The target is a CarD family transcriptional regulator from Alkalihalobacterium.

Target sequence: MFQVGDEVVYPPYGAGFVSAIEEKCIQGKQEKYYVINLILDDLSVSLPLHRLSHKNIRSVMNFKELSYVFSSLVPVHTNIKMYPLHQKQKFYEKILLEGDIQLIAKILQALVQKKRESGLNQSEREIYSKYYNMIVSEIMIIKKLILQDAENLLYELCENK

Starting minibinder sequence: QKKKFDPKKYLEELKESKKEYEKAMDEAEKNGEKEIEFEVVLPLFEDDDDPDYPEFIEITKKSNSSKSSLFMFIIEDFLKALERKVKKQ

Modelled complex:
Amino acid sequence: MFQVGDEVVYPPYGAGFVSAIEEKCIQGKQEKYYVINLILDDLSVSLPLHRLSHKNIRSVMNFKELSYVFSSLVPVHTNIKMYPLHQKQKFYEKILLEGDIQLIAKILQALVQKKRESGLNQSEREIYSKYYNMIVSEIMIIKKLILQDAENLLYELCENK
Amino acid sequence: QKKKFDPKKYLEELKESKKEYEKAMDEAEKNGEKEIEFEVVLPLFEDDDDPDYPEFIEITKKSNSSKSSLFMFIIEDFLKALERKVKKQ
Repeated sequence: MFQVGDEVVYPPYGAGFVSAIEEKCIQGKQEKYYVINLILDDLSVSLPLHRLSHKNIRSVMNFKELSYVFSSLVPVHTNIKMYPLHQKQKFYEKILLEGDIQLIAKILQALVQKKRESGLNQSEREIYSKYYNMIVSEIMIIKKLILQDAENLLYELCENK
Repeated sequence: QKKKFDPKKYLEELKESKKEYEKAMDEAEKNGEKEIEFEVVLPLFEDDDDPDYPEFIEITKKSNSSKSSLFMFIIEDFLKALERKVKKQ
């Protein structure tokens, strides 16, 4: 259960914070709602309180956890065998909905590499955009960075330094 | 006493809402308006939910200055889900 001010990740859309807990009447039903502001857009989502346990909403990582995620990534040249590009769209959507940050980061690393080397087709761009939003929005909150700086950090982390 | 959810009717309403949003953003940009507010209510479809009586979330966009596509991604995701529901009928 979250409180106002808590920093959260809302799969598949990205990171933000709980701005309010409000009583709302939506479609004739009066309930309590979490109001979640997503950081990548001037956008708020009102979600019924009891739905939180059915969503994969989690707290934003701390810096140590972020560092661990990226330190555990394999070198880019081995990503050919771990191949997000051979899977159907539903596979990538399922991973994103589940919010497994290690797996999301691993797949995003492979997409960053392909983008740099040969570019992405339209299907891959759609996958990339969603995975990018998840990771970059969370980095923005963890490191208190503007979008461009968080993107630059992502690319540095993906280079497996 | 409870009205059964009509996915075909709601799909048409959501498509119209999308067009209204796009027009509102264009007008706000032309007029130099910095703050707009657009609100959409979207049905949730989880595997264990009753498709005839879904619950809803509300999504509010409060600014015309964002070039982000996140709001449109959310709308398109829900349009795709509704289209699947209509095809199953």

Every structure and every effect on binding described here is a computer prediction, not a measurement.

## Mutant 1: position 68

What does Ser68Phe do in a binder loop?

Result: Predicted affinity holds steady. The serine lies against target Asp41, whereas the ring reaches target Asn133, and binder Leu70 loses touch with target Leu43. The gains and losses may cancel. The starting sequence remains the working design.

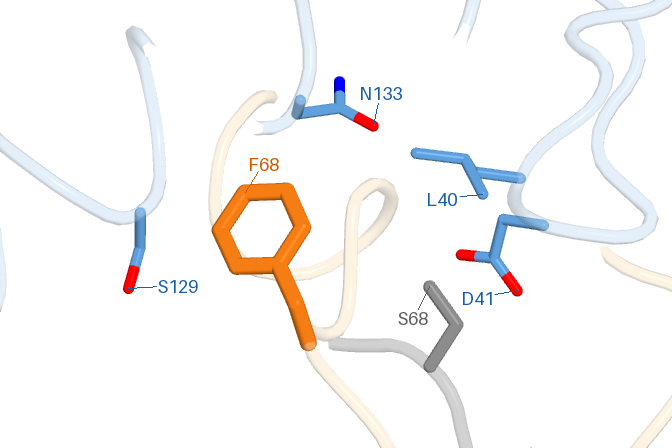
Ser68Phe, with the old side chain gray, the new one orange, and target Leu40, Asp41, Ser129 and Asn133 blue. Each close-up shows one of several predicted models, with close polar atoms joined by dashes; the text counts only contacts that most of the models share.

## Mutant 2: position 44

Does Leu44Ile, in another binder loop, make a difference?

Result: The predicted effect is neutral, and the swap is dropped. Both side chains rest against target Arg51, so this contact appears indifferent to where the hydrocarbon branches.

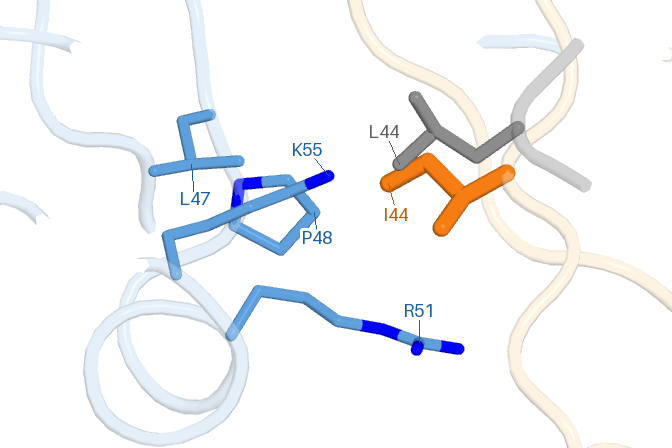
Leu44Ile beside target Leu47, Pro48, Arg51 and Lys55.

## Mutant 3: positions 56, 58 and 78

How do Phe56Arg and Glu58Asp, in the binder's second strand, fare with Phe78His in its second helix?

Result: The mutant comes out behind in the prediction and is discarded. Arg56 gives up the ring's contact with target Gln27. The shorter Asp58 keeps the salt bridge to target Lys24 but no longer reaches target Ile26. Position 78 only grazes target Tyr13 either way, so looser packing along the strand is the likelier cause.

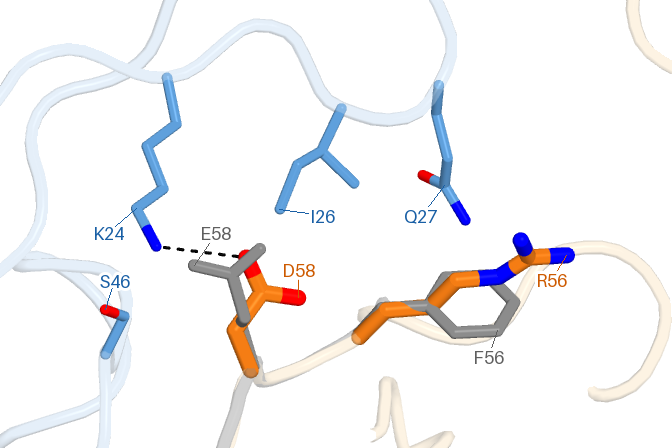
Glu58Asp and Phe56Arg with target Lys24, Ile26, Gln27 and Ser46.

## Mutant 4: positions 55, 62 and 71

What happens with the binder loop swaps Glu55Arg and Lys62Met, plus the helix swap Phe71Lys?

Result: Predicted affinity falls sharply, and none is kept. Glu55 forms salt bridges with target Lys29 and Arg51; arginine pairs with target Glu31 but faces those positive charges. Position 62 loses its backbone hydrogen bond to target Asp42, and Lys71 puts a charge by hydrophobic target Leu43. Any of these could contribute.

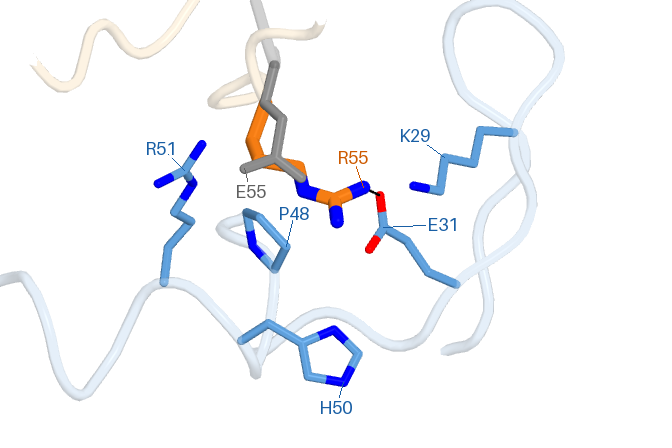
Glu55Arg among target Lys29, Glu31, Pro48, His50 and Arg51.

## Mutant 5: position 77

What follows from Asp77Arg, a charge reversal in the binder's second helix?

Result: The prediction shows a tie, so the aspartate stays. Its salt bridge to target Lys130 disappears, but arginine lies against target Pro12 and Tyr13 and hydrogen-bonds to the latter, which may compensate.

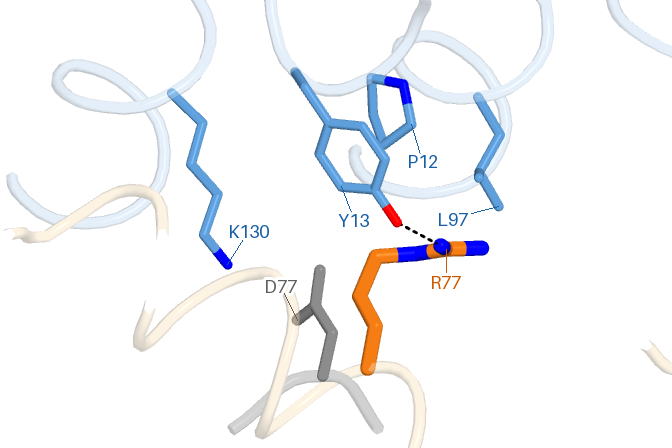
Asp77Arg near target Pro12, Tyr13, Leu97 and Lys130.

## Mutant 6: positions 44, 68 and 71

How does the binder respond to Leu44Arg, Ser68Glu and Phe71His?

Result: This mutant is expected to be a much weaker binder and is set aside. Arg44 exchanges contact with target Arg51 for a likely repulsion from target Lys55. Glu68 leaves target Asp41 and finds no stable partner, while His71 brings a more polar ring to target Leu43. The blame cannot be divided among them.

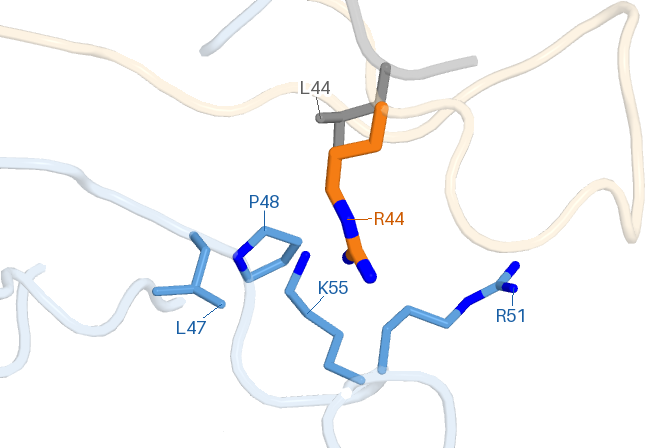
Leu44Arg with target Leu47, Pro48, Arg51 and Lys55.

## Mutant 7: position 73

What does Phe73Gly, which removes a ring from the binder's second helix, do?

Result: Predicted binding is essentially unchanged, and the swap is not adopted. Contact with target Ser129 vanishes, and binder Leu70 slips away from target Tyr13 and Leu38. The contacts do not explain why this costs so little.

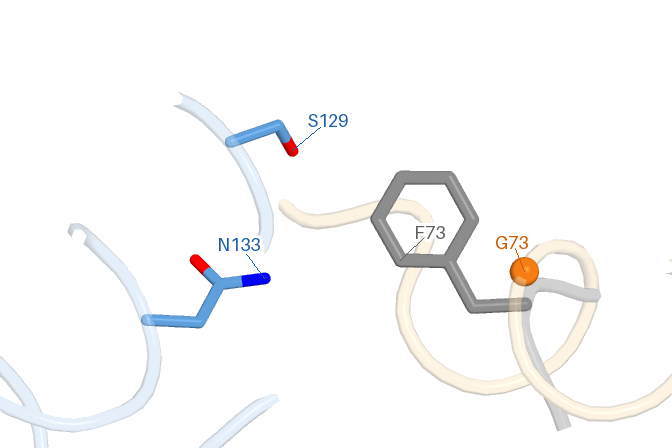
Phe73Gly near target Ser129 and Asn133.

## Mutant 8: position 70

Does Leu70Ile, in the same binder helix, matter?

Result: Predicted affinity rises, and this becomes the working design. Leucine touches target Tyr13, Leu38, Asp41 and Leu43. Isoleucine trades the first two for target Leu40 and adds a backbone hydrogen bond to Asp41, while binder Lys67 reaches target Leu147. Branching closer to the backbone may seat the helix and its preceding loop better.

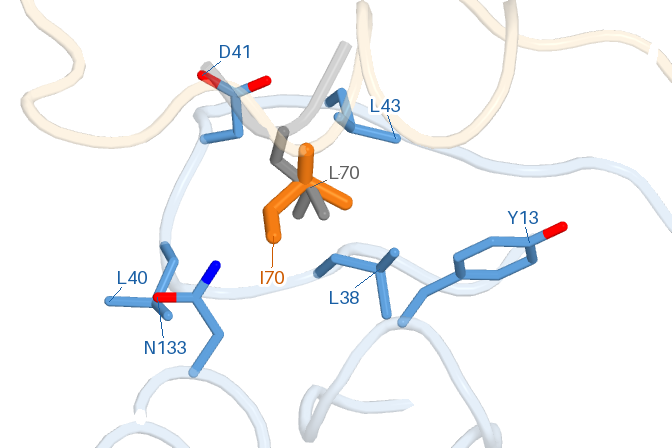
Leu70Ile among target Tyr13, Leu38, Leu40, Asp41, Leu43 and Asn133.

## Mutant 9: positions 2, 69 and 71

What comes of Lys2Arg near the binder's N-terminus, Ser69Asp in a loop and Phe71Ala in the second helix?

Result: The predicted effect is positive, and all three enter the working design. Arg2 settles against target Gly28 and Lys29, which lysine only brushes. Ala71 preserves the contact with target Leu43 and the backbone hydrogen bond to target Asp41, so the ring seems unnecessary. Binder Ser68 gains a hydrogen bond to target Asn133. Yet Arg2 sits near the like charge of target Lys29, as Asp69 does with target Asp41, and no single swap can be credited.

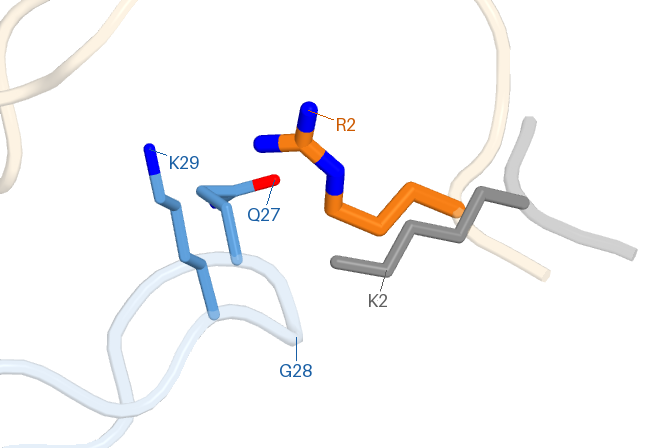
Lys2Arg beside target Gln27, Gly28 and Lys29.

## Mutant 10: position 67

What does Lys67Arg change in the loop before the binder's second helix?

Result: Predicted affinity stays level, so lysine is retained. Both residues lie along target Leu40, Met140 and Leu147 and make a backbone hydrogen bond with Leu40. Arginine's added bond to the backbone of target Ile39 brings no evident benefit.

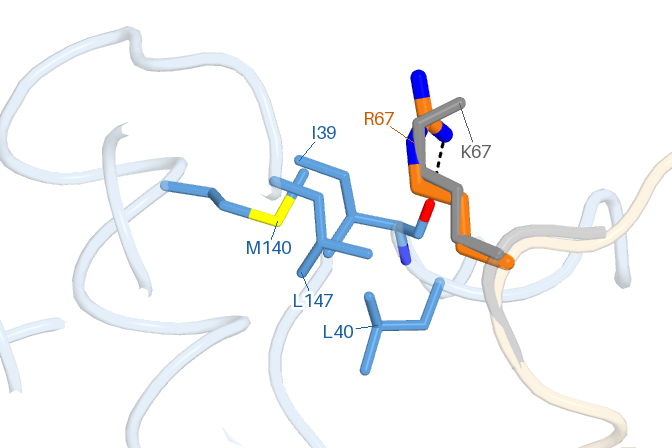
Lys67Arg with target Ile39, Leu40, Met140 and Leu147.

## Mutant 11: positions 41, 70 and 77

How does Val41Tyr, in the binder's first strand, combine with Ile70Lys and Asp77Phe?

Result: The set is predicted to impair binding severely and is dropped. Tyr41 still touches target Ile26, while Phe77 trades a hydrogen bond to target Tyr13 for contact with target Leu97. Lys70 gains hydrogen bonds and a salt bridge to target Asp41, but binder Lys61 loses its own bridge there. Placing a charge between target Tyr13 and Leu43 may be costly, though that swap is not tested alone.

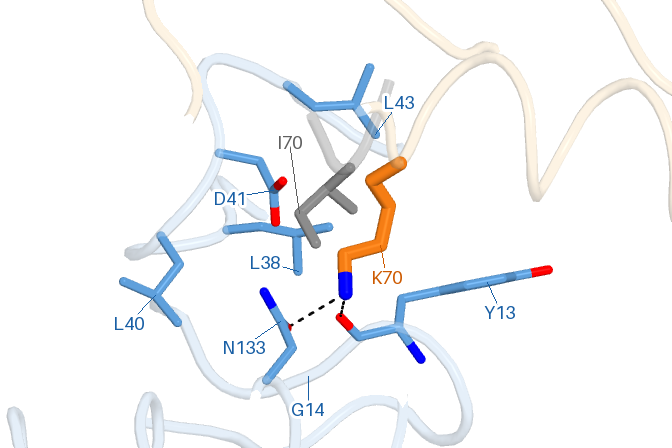
Ile70Lys among target Tyr13, Leu38, Leu40, Asp41, Leu43 and Asn133.

## Mutant 12: positions 58, 59 and 67

What if the binder's strand takes Glu58Phe and Ile59Thr, together with Lys67Arg?

Result: The mutant comes out far behind in the prediction and goes no further. Position 58 loses its salt bridge to target Lys24 and its backbone bond to target Ser46, and Thr59 lets go of target Val45. The binder shifts, leaving Arg67 without a stable partner. Since Lys67Arg alone is neutral, disrupted pairing between binder and target strands is the likely cause.

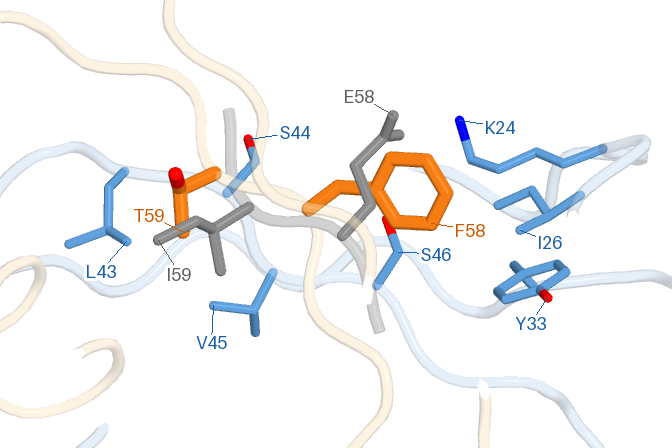
Glu58Phe and Ile59Thr with target Lys24, Ile26, Ser44, Val45 and Ser46.

## Mutant 13: positions 56, 67 and 73

Where do Phe56Tyr, Lys67Pro and Phe73Ile leave the binder?

Result: Predicted binding hardly moves, and the working design stands. Tyr56 keeps the aromatic contact with target Ile26 and Gln27. Pro67, lacking a backbone NH, loses the hydrogen bond to target Leu40 but still touches it. Ile73 gives up target Pro12 while staying against target Tyr13 and Lys130. Largely preserved packing may explain the tie.

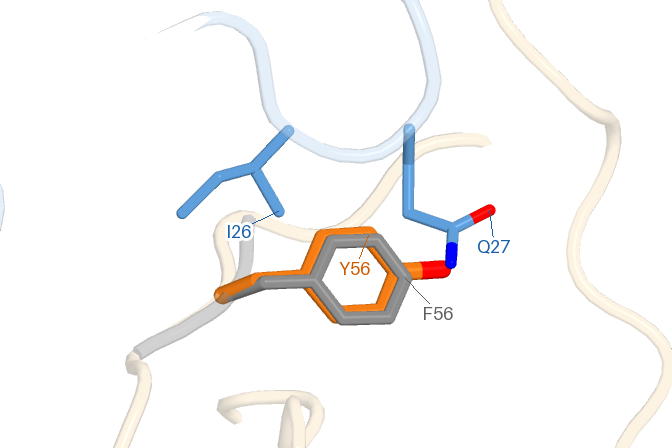
Phe56Tyr beside target Ile26 and Gln27.

## Mutant 14: position 59

What is the effect of shortening a binder strand residue with Ile59Val?

Result: The predicted effect is negligible, and isoleucine stays. Valine only skims target Val45, which isoleucine contacts firmly. It remains hydrophobic and well suited to a strand, which may be enough.

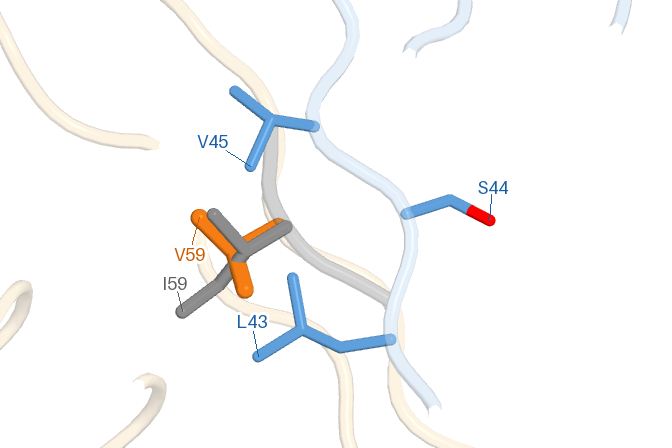
Ile59Val opposite target Leu43, Ser44 and Val45.

## Mutant 15: positions 41, 56 and 61

How do the binder strand swaps Val41His, Phe56Asp and Lys61Phe fare?

Result: Predicted affinity falls steeply, so all are discarded. His41 and Asp56 largely abandon target Ile26, plausibly because polar groups suit its hydrocarbon poorly. Phe61 touches target Leu43 but cannot form lysine's salt bridge to target Asp41. Either loss could matter.

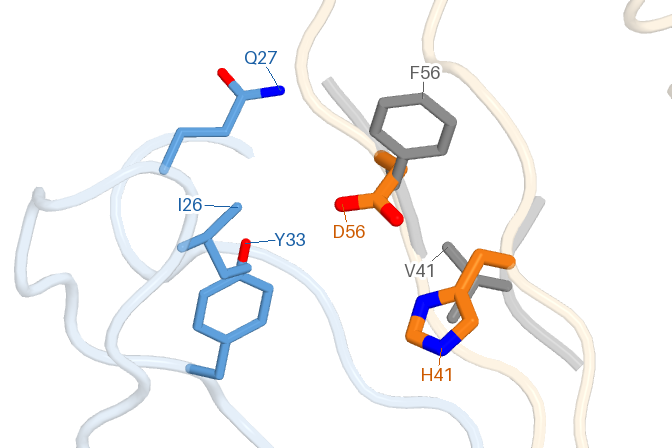
Phe56Asp and Val41His near target Ile26, Gln27 and Tyr33.

## Mutant 16: position 78

Does Phe78Trp, a larger ring in the binder's second helix, alter anything?

Result: The two come out even in the prediction, and phenylalanine remains. Either ring only grazes target Tyr13, suggesting that this position lies at the margin of the interface.

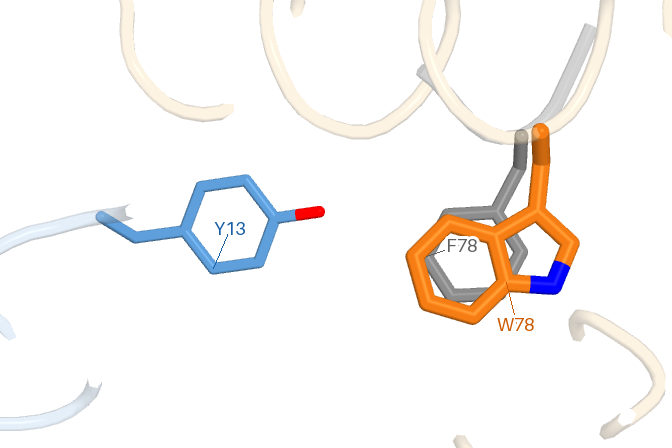
Phe78Trp near target Tyr13.

## Mutant 17: positions 10, 55 and 63

What do Tyr10Trp, in the binder's first helix, and the loop swaps Glu55Gln and Ser63Gly produce?

Result: The mutant is expected to bind about as well and is not adopted. Trp10 makes fuller contact with target Gln27, while Gly63 mostly withdraws from target Asp42. Gln55 still touches target Arg51 but loses the salt bridge to target Lys29 and the hydrogen bond to target His50. It also removes a like charge near target Glu31, so the effects may balance.

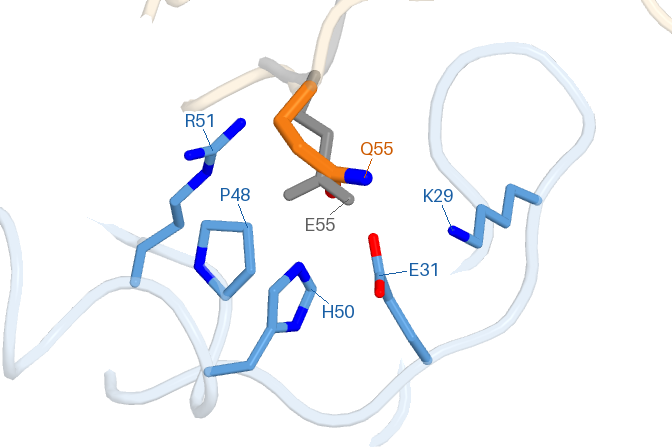
Glu55Gln among target Lys29, Glu31, Pro48, His50 and Arg51.

## The final design

Mutant 9 is the best overall, carrying Lys2Arg, Ser69Asp, Leu70Ile and Phe71Ala. It is predicted to bind far better than the start, with a confidently modelled interface.

Final sequence: QRKKFDPKKYLEELKESKKEYEKAMDEAEKNGEKEIEFEVVLPLFEDDDDPDYPEFIEITKKSNSSKSDIAMFIIEDFLKALERKVKKQ

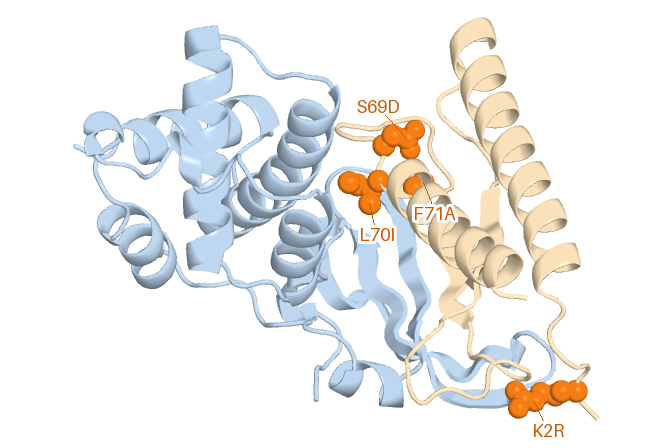
The final complex, with the target pale blue, the binder pale orange and the changed side chains as orange spheres.

## What this target wants

The predictions favor a binder strand paired with target Ser44 to Ser46, with glutamate at binder position 58 facing target Lys24 and isoleucine or valine at 59. They also favor an aromatic ring at binder position 56 against target Ile26 and Gln27, a hydrophobic residue at 41, and lysine at 61 for target Asp41.

In the binder's second helix, isoleucine at 70, beside target Asp41 and Leu43, is the only swap that improves predicted binding on its own. Alanine suffices at 71, and positions 67, 73, 77 and 78 tolerate some variation.

The predictions argue against positive charge at binder positions 44 and 55, near the target's lysines and Arg51, against charged residues at 56, 70 and 71, and against disturbing the strand pairing. These cautions come from combined swaps, so each is an inference.